Engineer: The target is a STAS/SEC14 domain-containing protein from Colwelliaceae: MKFQMSFGVINLLSDHLAEVIIDEGVVMSLEMCEEYDEFLLNMFDRPFGLLINKLNNYSYTFEAKLHIASLEFLKVMAVVHYNSEAQAQTQSVLDQRRQDNWHLKQFCGLQLGREQALQWLETEMSNIHDQNQSANSLDYG

The starting design is a 73-residue minibinder: MSKVEEAVYRKLKLYQRQHPEMSDEEFERMFRDLSRRAERIYDRVMRETGDERQALTEVYDFLKAELGMYPQP

Predicted starting complex, target first:
Amino acid sequence: MKFQMSFGVINLLSDHLAEVIIDEGVVMSLEMCEEYDEFLLNMFDRPFGLLINKLNNYSYTFEAKLHIASLEFLKVMAVVHYNSEAQAQTQSVLDQRRQDNWHLKQFCGLQLGREQALQWLETEMSNIHDQNQSANSLDYG
Amino acid sequence: MSKVEEAVYRKLKLYQRQHPEMSDEEFERMFRDLSRRAERIYDRVMRETGDERQALTEVYDFLKAELGMYPQP
């Protein structure tokens, strides 16, 4: 289910995953990040993951880089890149937030990266669920 | 409201949104305490480096540590 935001689209893929597509040329501001945060907090009251699908080239203000990804239930992020500019923008954010130790993996969209990112997110979310259940289901069959 | 106070306010509001047990009275107390401490960090870093971006980075790092606002691995 797709939702229109001021900065782009958020697509709810399941009760534990959302896809984010930001519009071409957007400079994400603090206000846009707050809109984004409020939407996710309204949609997820349990652990969730994000697919950050960089179909378009966008950037962040300095303050927005400092603010983003402060949601306790956000557990995993996958970033799909389609060009080097998008990858550089991702690296700029990661450099600013190095000490946060985000559970984040990058994928190349030109090599089925979106499908690989979704599979990785589902696996990581399943692992988080299994750890939270106290039951250890490691591989008797 | 200063840049530092605005940063504290925005971060603490996001924290309160995620911790609805925090009353508005508790919010106000924490806002005053965190703002005063964050201003001292900002002022110190500005005196030492003259670099506002570095000062704001250290303010946000302080707020994350005080509030425990990290995505979990």

What does the site look like?

Analyst: It is mostly helices and loops, where the target's hydrophobic L41, F62, L66 and L71 lie among acidic residues such as E34, E38, E72 and D100. The binder meets it with helix 1, helix 3 and nearby loops. Every structure here is modelled, and every verdict on binding is a computed prediction, not a measurement.

Engineer: Call the best design so far the parent. What is the expected affinity change for the R10I/L14A mutant?

Analyst: A large decrease. In the parent's helix 1, R10 forms salt bridges with target E31 and E34 and rests against L30, while binder L14 brushes target L41, L71 and their neighbours. The mutant has no reliable placement on the target. Losing the charge, the leucine's bulk or both could be responsible.

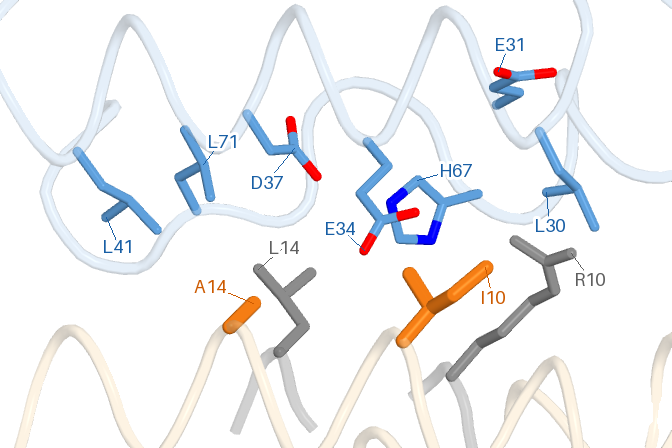
R10I/L14A near target L30, E31, E34, L41 and L71, with old side chains gray, new ones orange and target residues blue. Throughout, dashed lines are the polar contacts of just the one model drawn; the description keeps to bonds found in a majority of the models.

Engineer: Does R17A/K64R make this a better binder?

Analyst: No, it's predicted to be about the same, so the parent stays. In helix 1, alanine gives up R17's salt bridge to target E38 and hydrogen bond to N42. In helix 3, R64 keeps the lysine's salt bridge to target D100, lies against R97 and adds a hydrogen bond to the L66 backbone. Either both mutations matter little, or a loss cancels a gain.

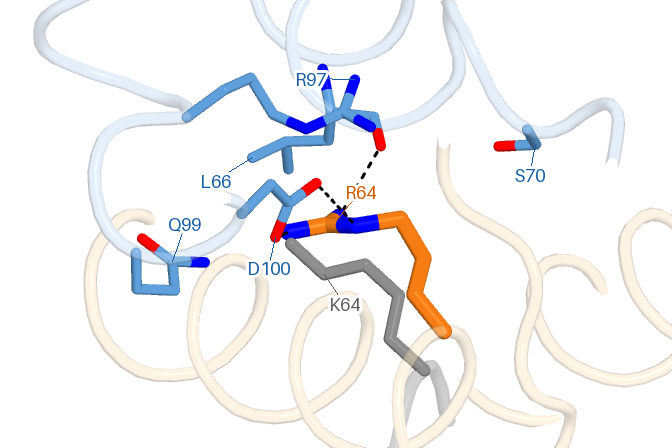
K64R with target L66, S70, R97, Q99 and D100.

Engineer: What does K11S/H19K do to binding?

Analyst: It greatly weakens predicted binding. The parent's K11, in helix 1, hydrogen-bonds to target S70 and the H67 backbone, and its loop residue H19 lies against target E72 with a hydrogen bond. Serine may be too short, and lysine may be a poor substitute for the ring, but the mutant's position is too uncertain to tell.

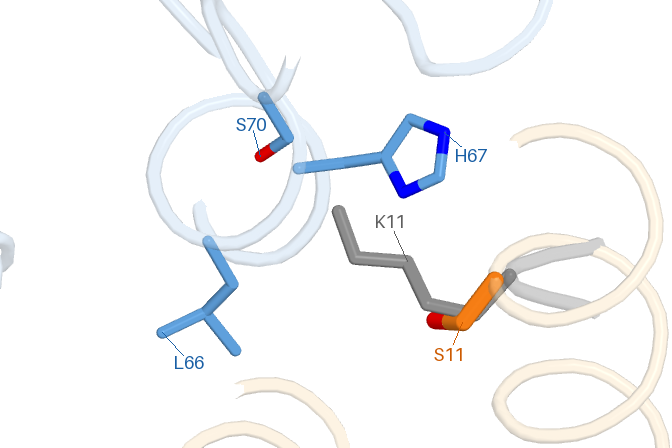
K11S with target L66, H67 and S70.

Engineer: Predict the consequence of L14A/H19Q for target engagement.

Analyst: Probably much weaker engagement, with no dependable bound arrangement. The binder loses L14's bulk and the H19 ring that meets target E72. Both positions have now figured twice in large predicted losses, which suggests that they matter, although neither is changed alone.

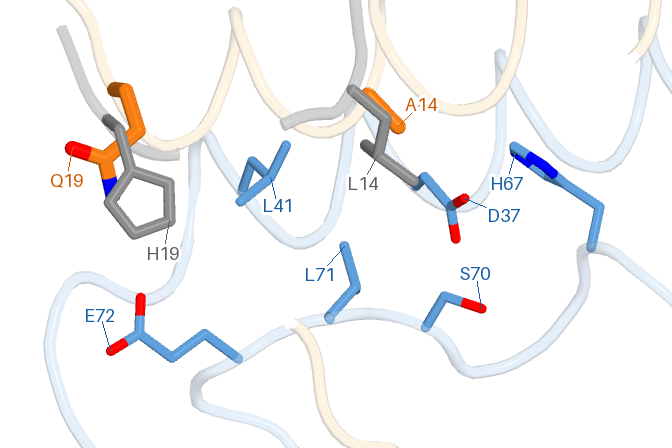
L14A/H19Q with target D37, L41, H67, S70, L71 and E72.

Engineer: How does R53I/P73N fare against the target compared with the parent?

Analyst: It fares worse in the prediction. The parent's R53, in helix 3, leans on target F62, while its terminal P73 has no lasting contact. Isoleucine might seem a fair partner for an aromatic ring, but the mutant cannot be placed with confidence, and the contacts leave the loss unexplained.

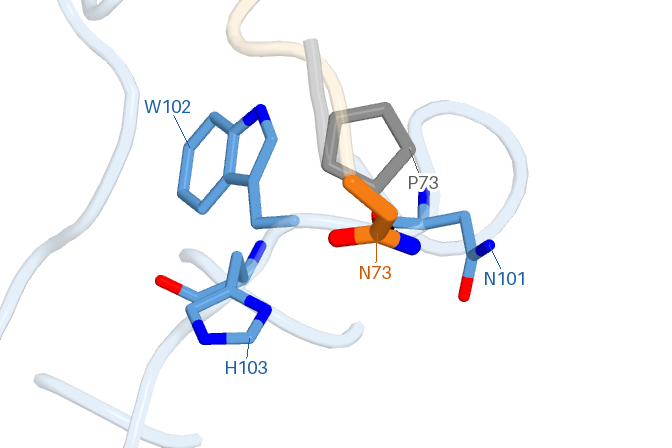
P73N with target N101, W102 and H103.

Engineer: Is L56E/P73L predicted to be the better binder here?

Analyst: No, predicted far worse, and without a trustworthy fit. The parent's L56, in helix 3, also sits against target F62. A carboxylate is costly to strip of water beside a nonpolar ring, so L56E is the likelier cause, though P73L may contribute.

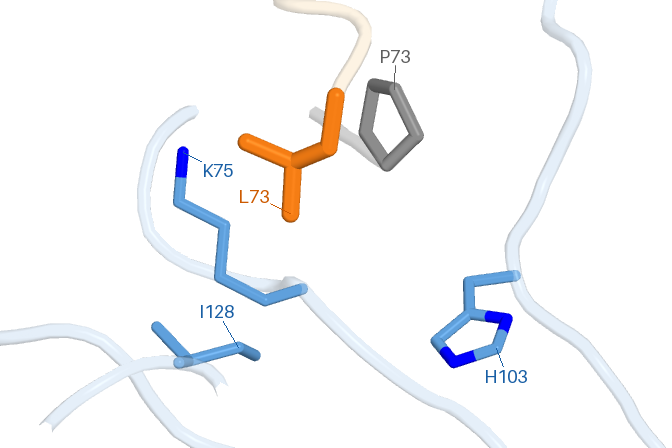
P73L with target K75, H103 and I128.

Engineer: What is the expected affinity change for R17Q/Q72K?

Analyst: None to speak of, and neither mutation is kept. Binder Q17 only grazes target E38 and L41, and loop position 72 stays marginal beside target K75. Elsewhere, binder K3 gains a salt bridge to target E63, and binder K11 and L14 gain packing. R17's polar contacts again look expendable, or at least easy to offset.

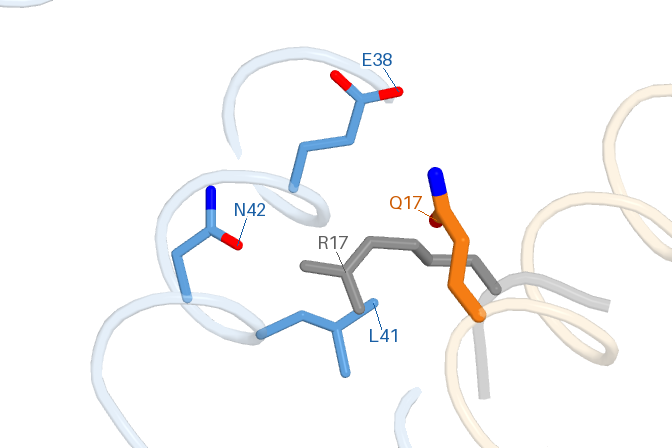
R17Q with target E38, L41 and N42.

Engineer: Does R53Q/Y60I make this a better binder?

Analyst: No, a worse one by prediction. In the parent's helix 3, R53 covers target F62 and Y60 covers target L66. The shorter replacements may fail to reach this hydrophobic patch, but no convincing complex emerges to confirm that.

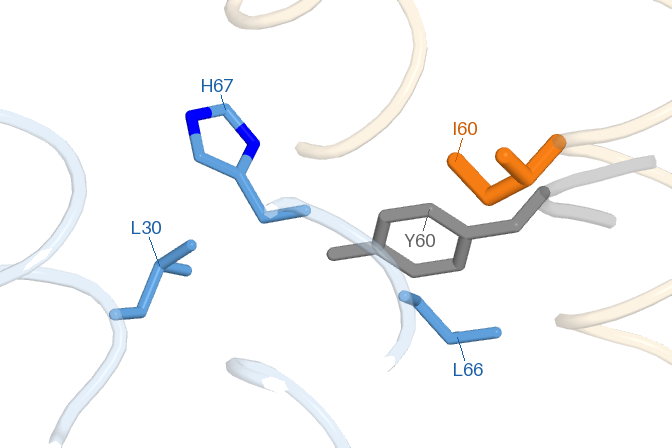
Y60I with target L30, L66 and H67.

Engineer: What does R17N/Q18I do to binding?

Analyst: It weakens modelled binding and leaves the binder's placement unsettled. The parent's Q18, in helix 1, nestles against target L41 and L71 and hydrogen-bonds to the backbone of S70 and E72. An isoleucine side chain cannot make those bonds. Since other mutants tolerate losing R17, Q18I is the stronger suspect.

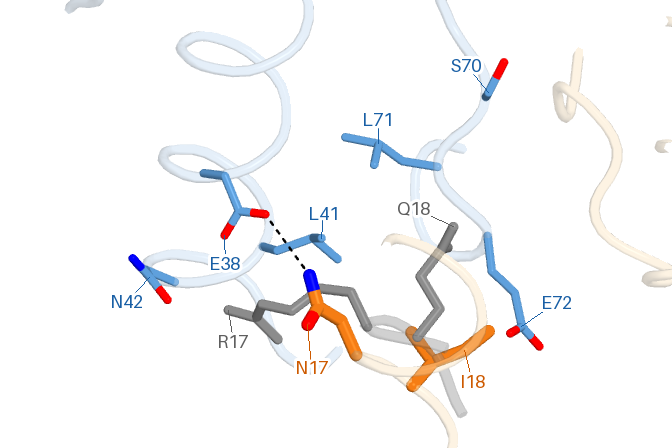
R17N/Q18I with target E38, L41, N42, S70, L71 and E72.

Engineer: Predict the consequence of R10N/Y60R for target engagement.

Analyst: Probably far weaker engagement. Asparagine lacks the charge and reach that binder R10 uses to pair with target E31 and E34, and Y60R puts a charge where an aromatic ring meets target L66. Either could hurt, and there is no credible bound structure to separate them.

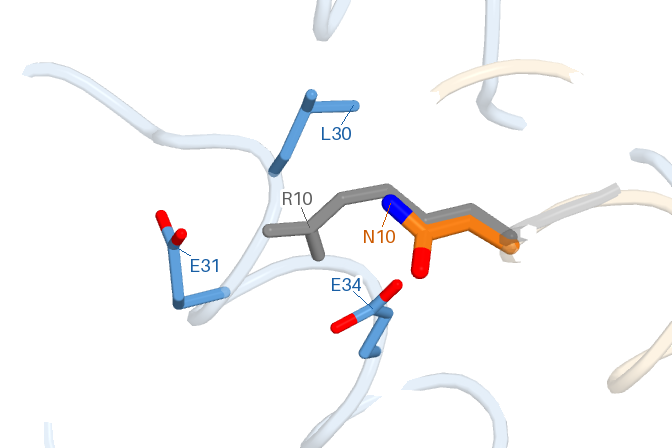
R10N with target L30, E31 and E34, the mutant being laid onto the parent's pose.

Engineer: How does T57I/K64R fare compared with the parent?

Analyst: It is predicted to fare better, and it becomes the parent. In helix 3, T57's hydrogen bond to target Q96 gives way to isoleucine packing against F62, L66 and Q96. Binder R64 again reaches the target's L66 backbone while holding D100, and binder M69 and P71 gain packing on target S70 and L74, respectively. K64R brings no net gain alongside R17A, so the added hydrophobic coverage is a plausible cause, but both mutations may help.

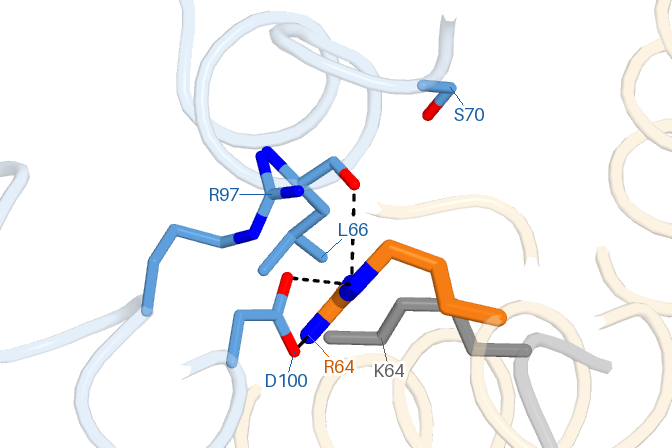
K64R with target L66, S70, R97 and D100.

Engineer: Is R64H/M69Y predicted to be the better binder here?

Analyst: No, predicted far worse. Binder H64 keeps the hydrogen bond to the target's L66 backbone but loses the D100 salt bridge and R97 packing. In the binder's loop, Y69 rests on target S70 as methionine does. Other contacts slip too, including binder I57 on target L66. The losses point toward position 64, without clearing the tyrosine.

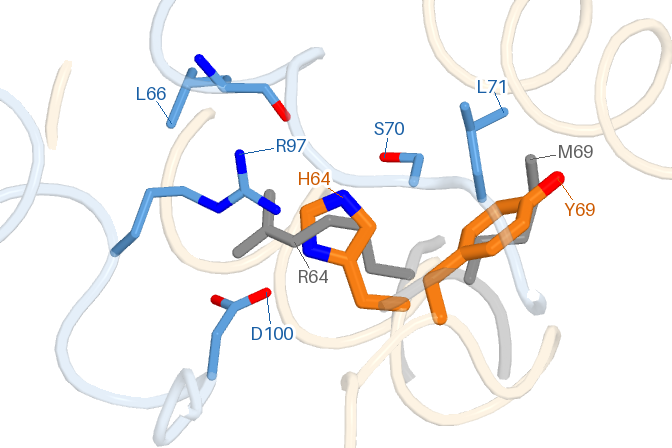
R64H/M69Y with target L66, S70, L71, R97 and D100.

Engineer: What is the expected affinity change for D61M/P73D?

Analyst: A decrease. In helix 3, M61 settles against target Q99, which the aspartate only skims, while terminal D73 loses the proline's faint contact with target K75. These small changes don't explain the result, and added packing evidently doesn't ensure a predicted gain.

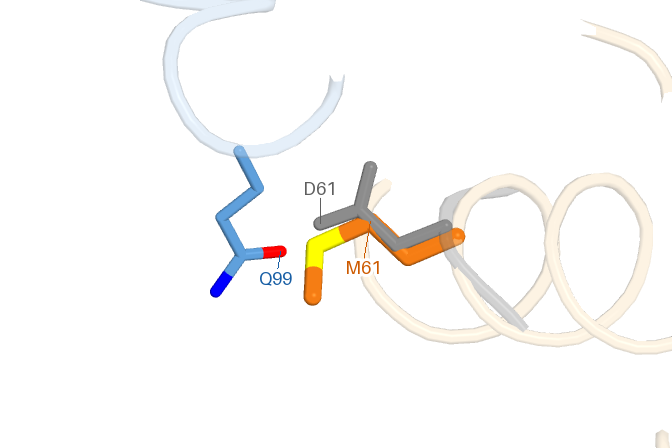
D61M with target Q99.

Engineer: Does Y9R/K11M make this a better binder?

Analyst: Yes, it's predicted to, and both helix 1 mutations carry forward. Binder position 9 makes no steady contact before or after. M11 gives up the lysine's hydrogen bonds and just brushes target H67 and S70. Binder L14 gains packing on target S70, while binder R10 loses its bridge to target E31. The contacts offer no clear reason. Lysine may be costly to bury there, or R9 may help indirectly.

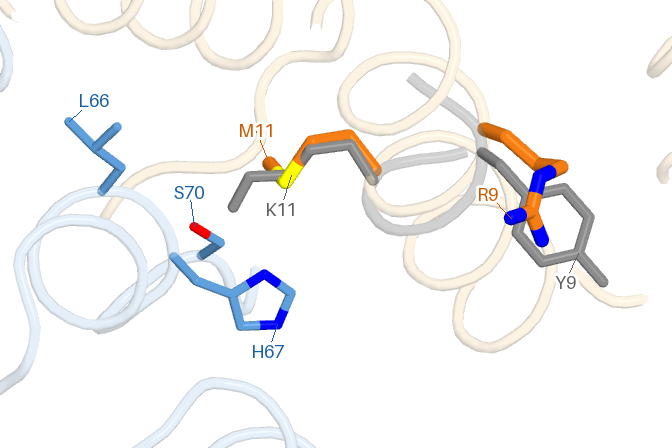
Y9R/K11M with target L66, H67 and S70.

Engineer: What does I57M/G68L do to binding?

Analyst: It weakens computed binding, so the parent stands. Binder M57 keeps target L66 and Q96 but loses F62. In the loop, G68 lightly touches target E72, whereas L68 lies against target S70. Branched isoleucine may fit the patch better, or the loop may need glycine's flexibility.

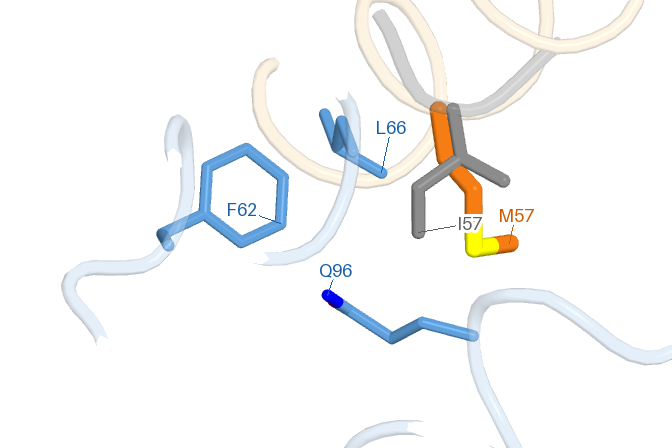
I57M with target F62, L66 and Q96.

Engineer: Predict the consequence of M11E/R53E for target engagement.

Analyst: Probably stronger engagement, and this mutant becomes the parent. Binder E11 hydrogen-bonds to target H67, which methionine hardly reaches. Binder E53 still lies against target F62, so that contact doesn't require arginine. Binder R10 gains a salt bridge and Y60 a hydrogen bond, both to target E63, and binder D61 no longer sits close to the like charge of target D100. The gain may come from this wider adjustment, and neither mutation can take sole credit.

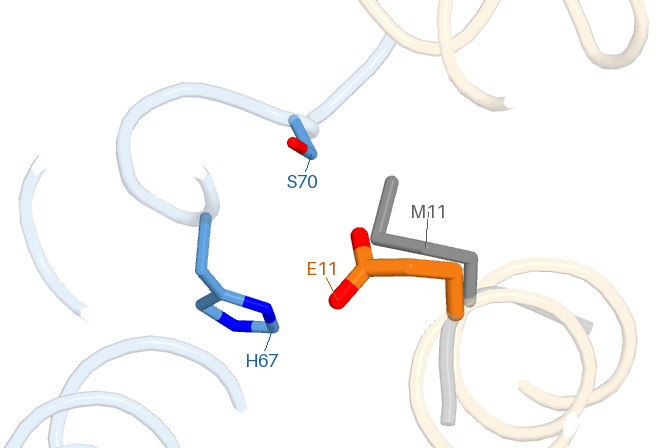
M11E with target H67 and S70.

Engineer: Which design comes out best overall?

Analyst: The one carrying Y9R/K11E/R53E/T57I/K64R, which is predicted to bind far better than the start and has a confidently modelled interface: MSKVEEAVRRELKLYQRQHPEMSDEEFERMFRDLSRRAERIYDRVMRETGDEEQALIEVYDFLRAELGMYPQP

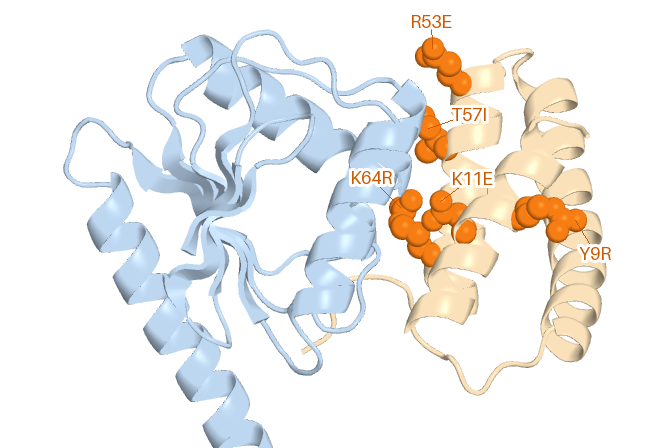
The whole final complex, with the target pale blue, the binder pale orange and the side chains that differ from the start as orange spheres.

Engineer: What does this target want from a binder?

Analyst: The predictions favor hydrophobic coverage of target F62 and L66 from helix 3, with leucine at 56, isoleucine at 57 and tyrosine at 60. At binder position 64 they favor arginine, which can reach both target D100 and the L66 backbone. Binder position 53 accommodates glutamate as well as arginine.

On the helix 1 side, they favor arginine at 10 for the target's glutamates, glutamate at 11 for target H67, and leucine's bulk at 14. They also favor keeping binder Q18 for the target backbone at S70 and E72, and binder H19 against target E72. Binder R17 looks more replaceable than its contacts imply.

They argue against shortening binder positions 10, 14 or 64, putting a charge at 56 or 60, or replacing Q18 or H19. Every mutant that replaces binder P73 also loses ground, for no reason visible at that position. Because the mutations come in pairs, each of these preferences is an inference.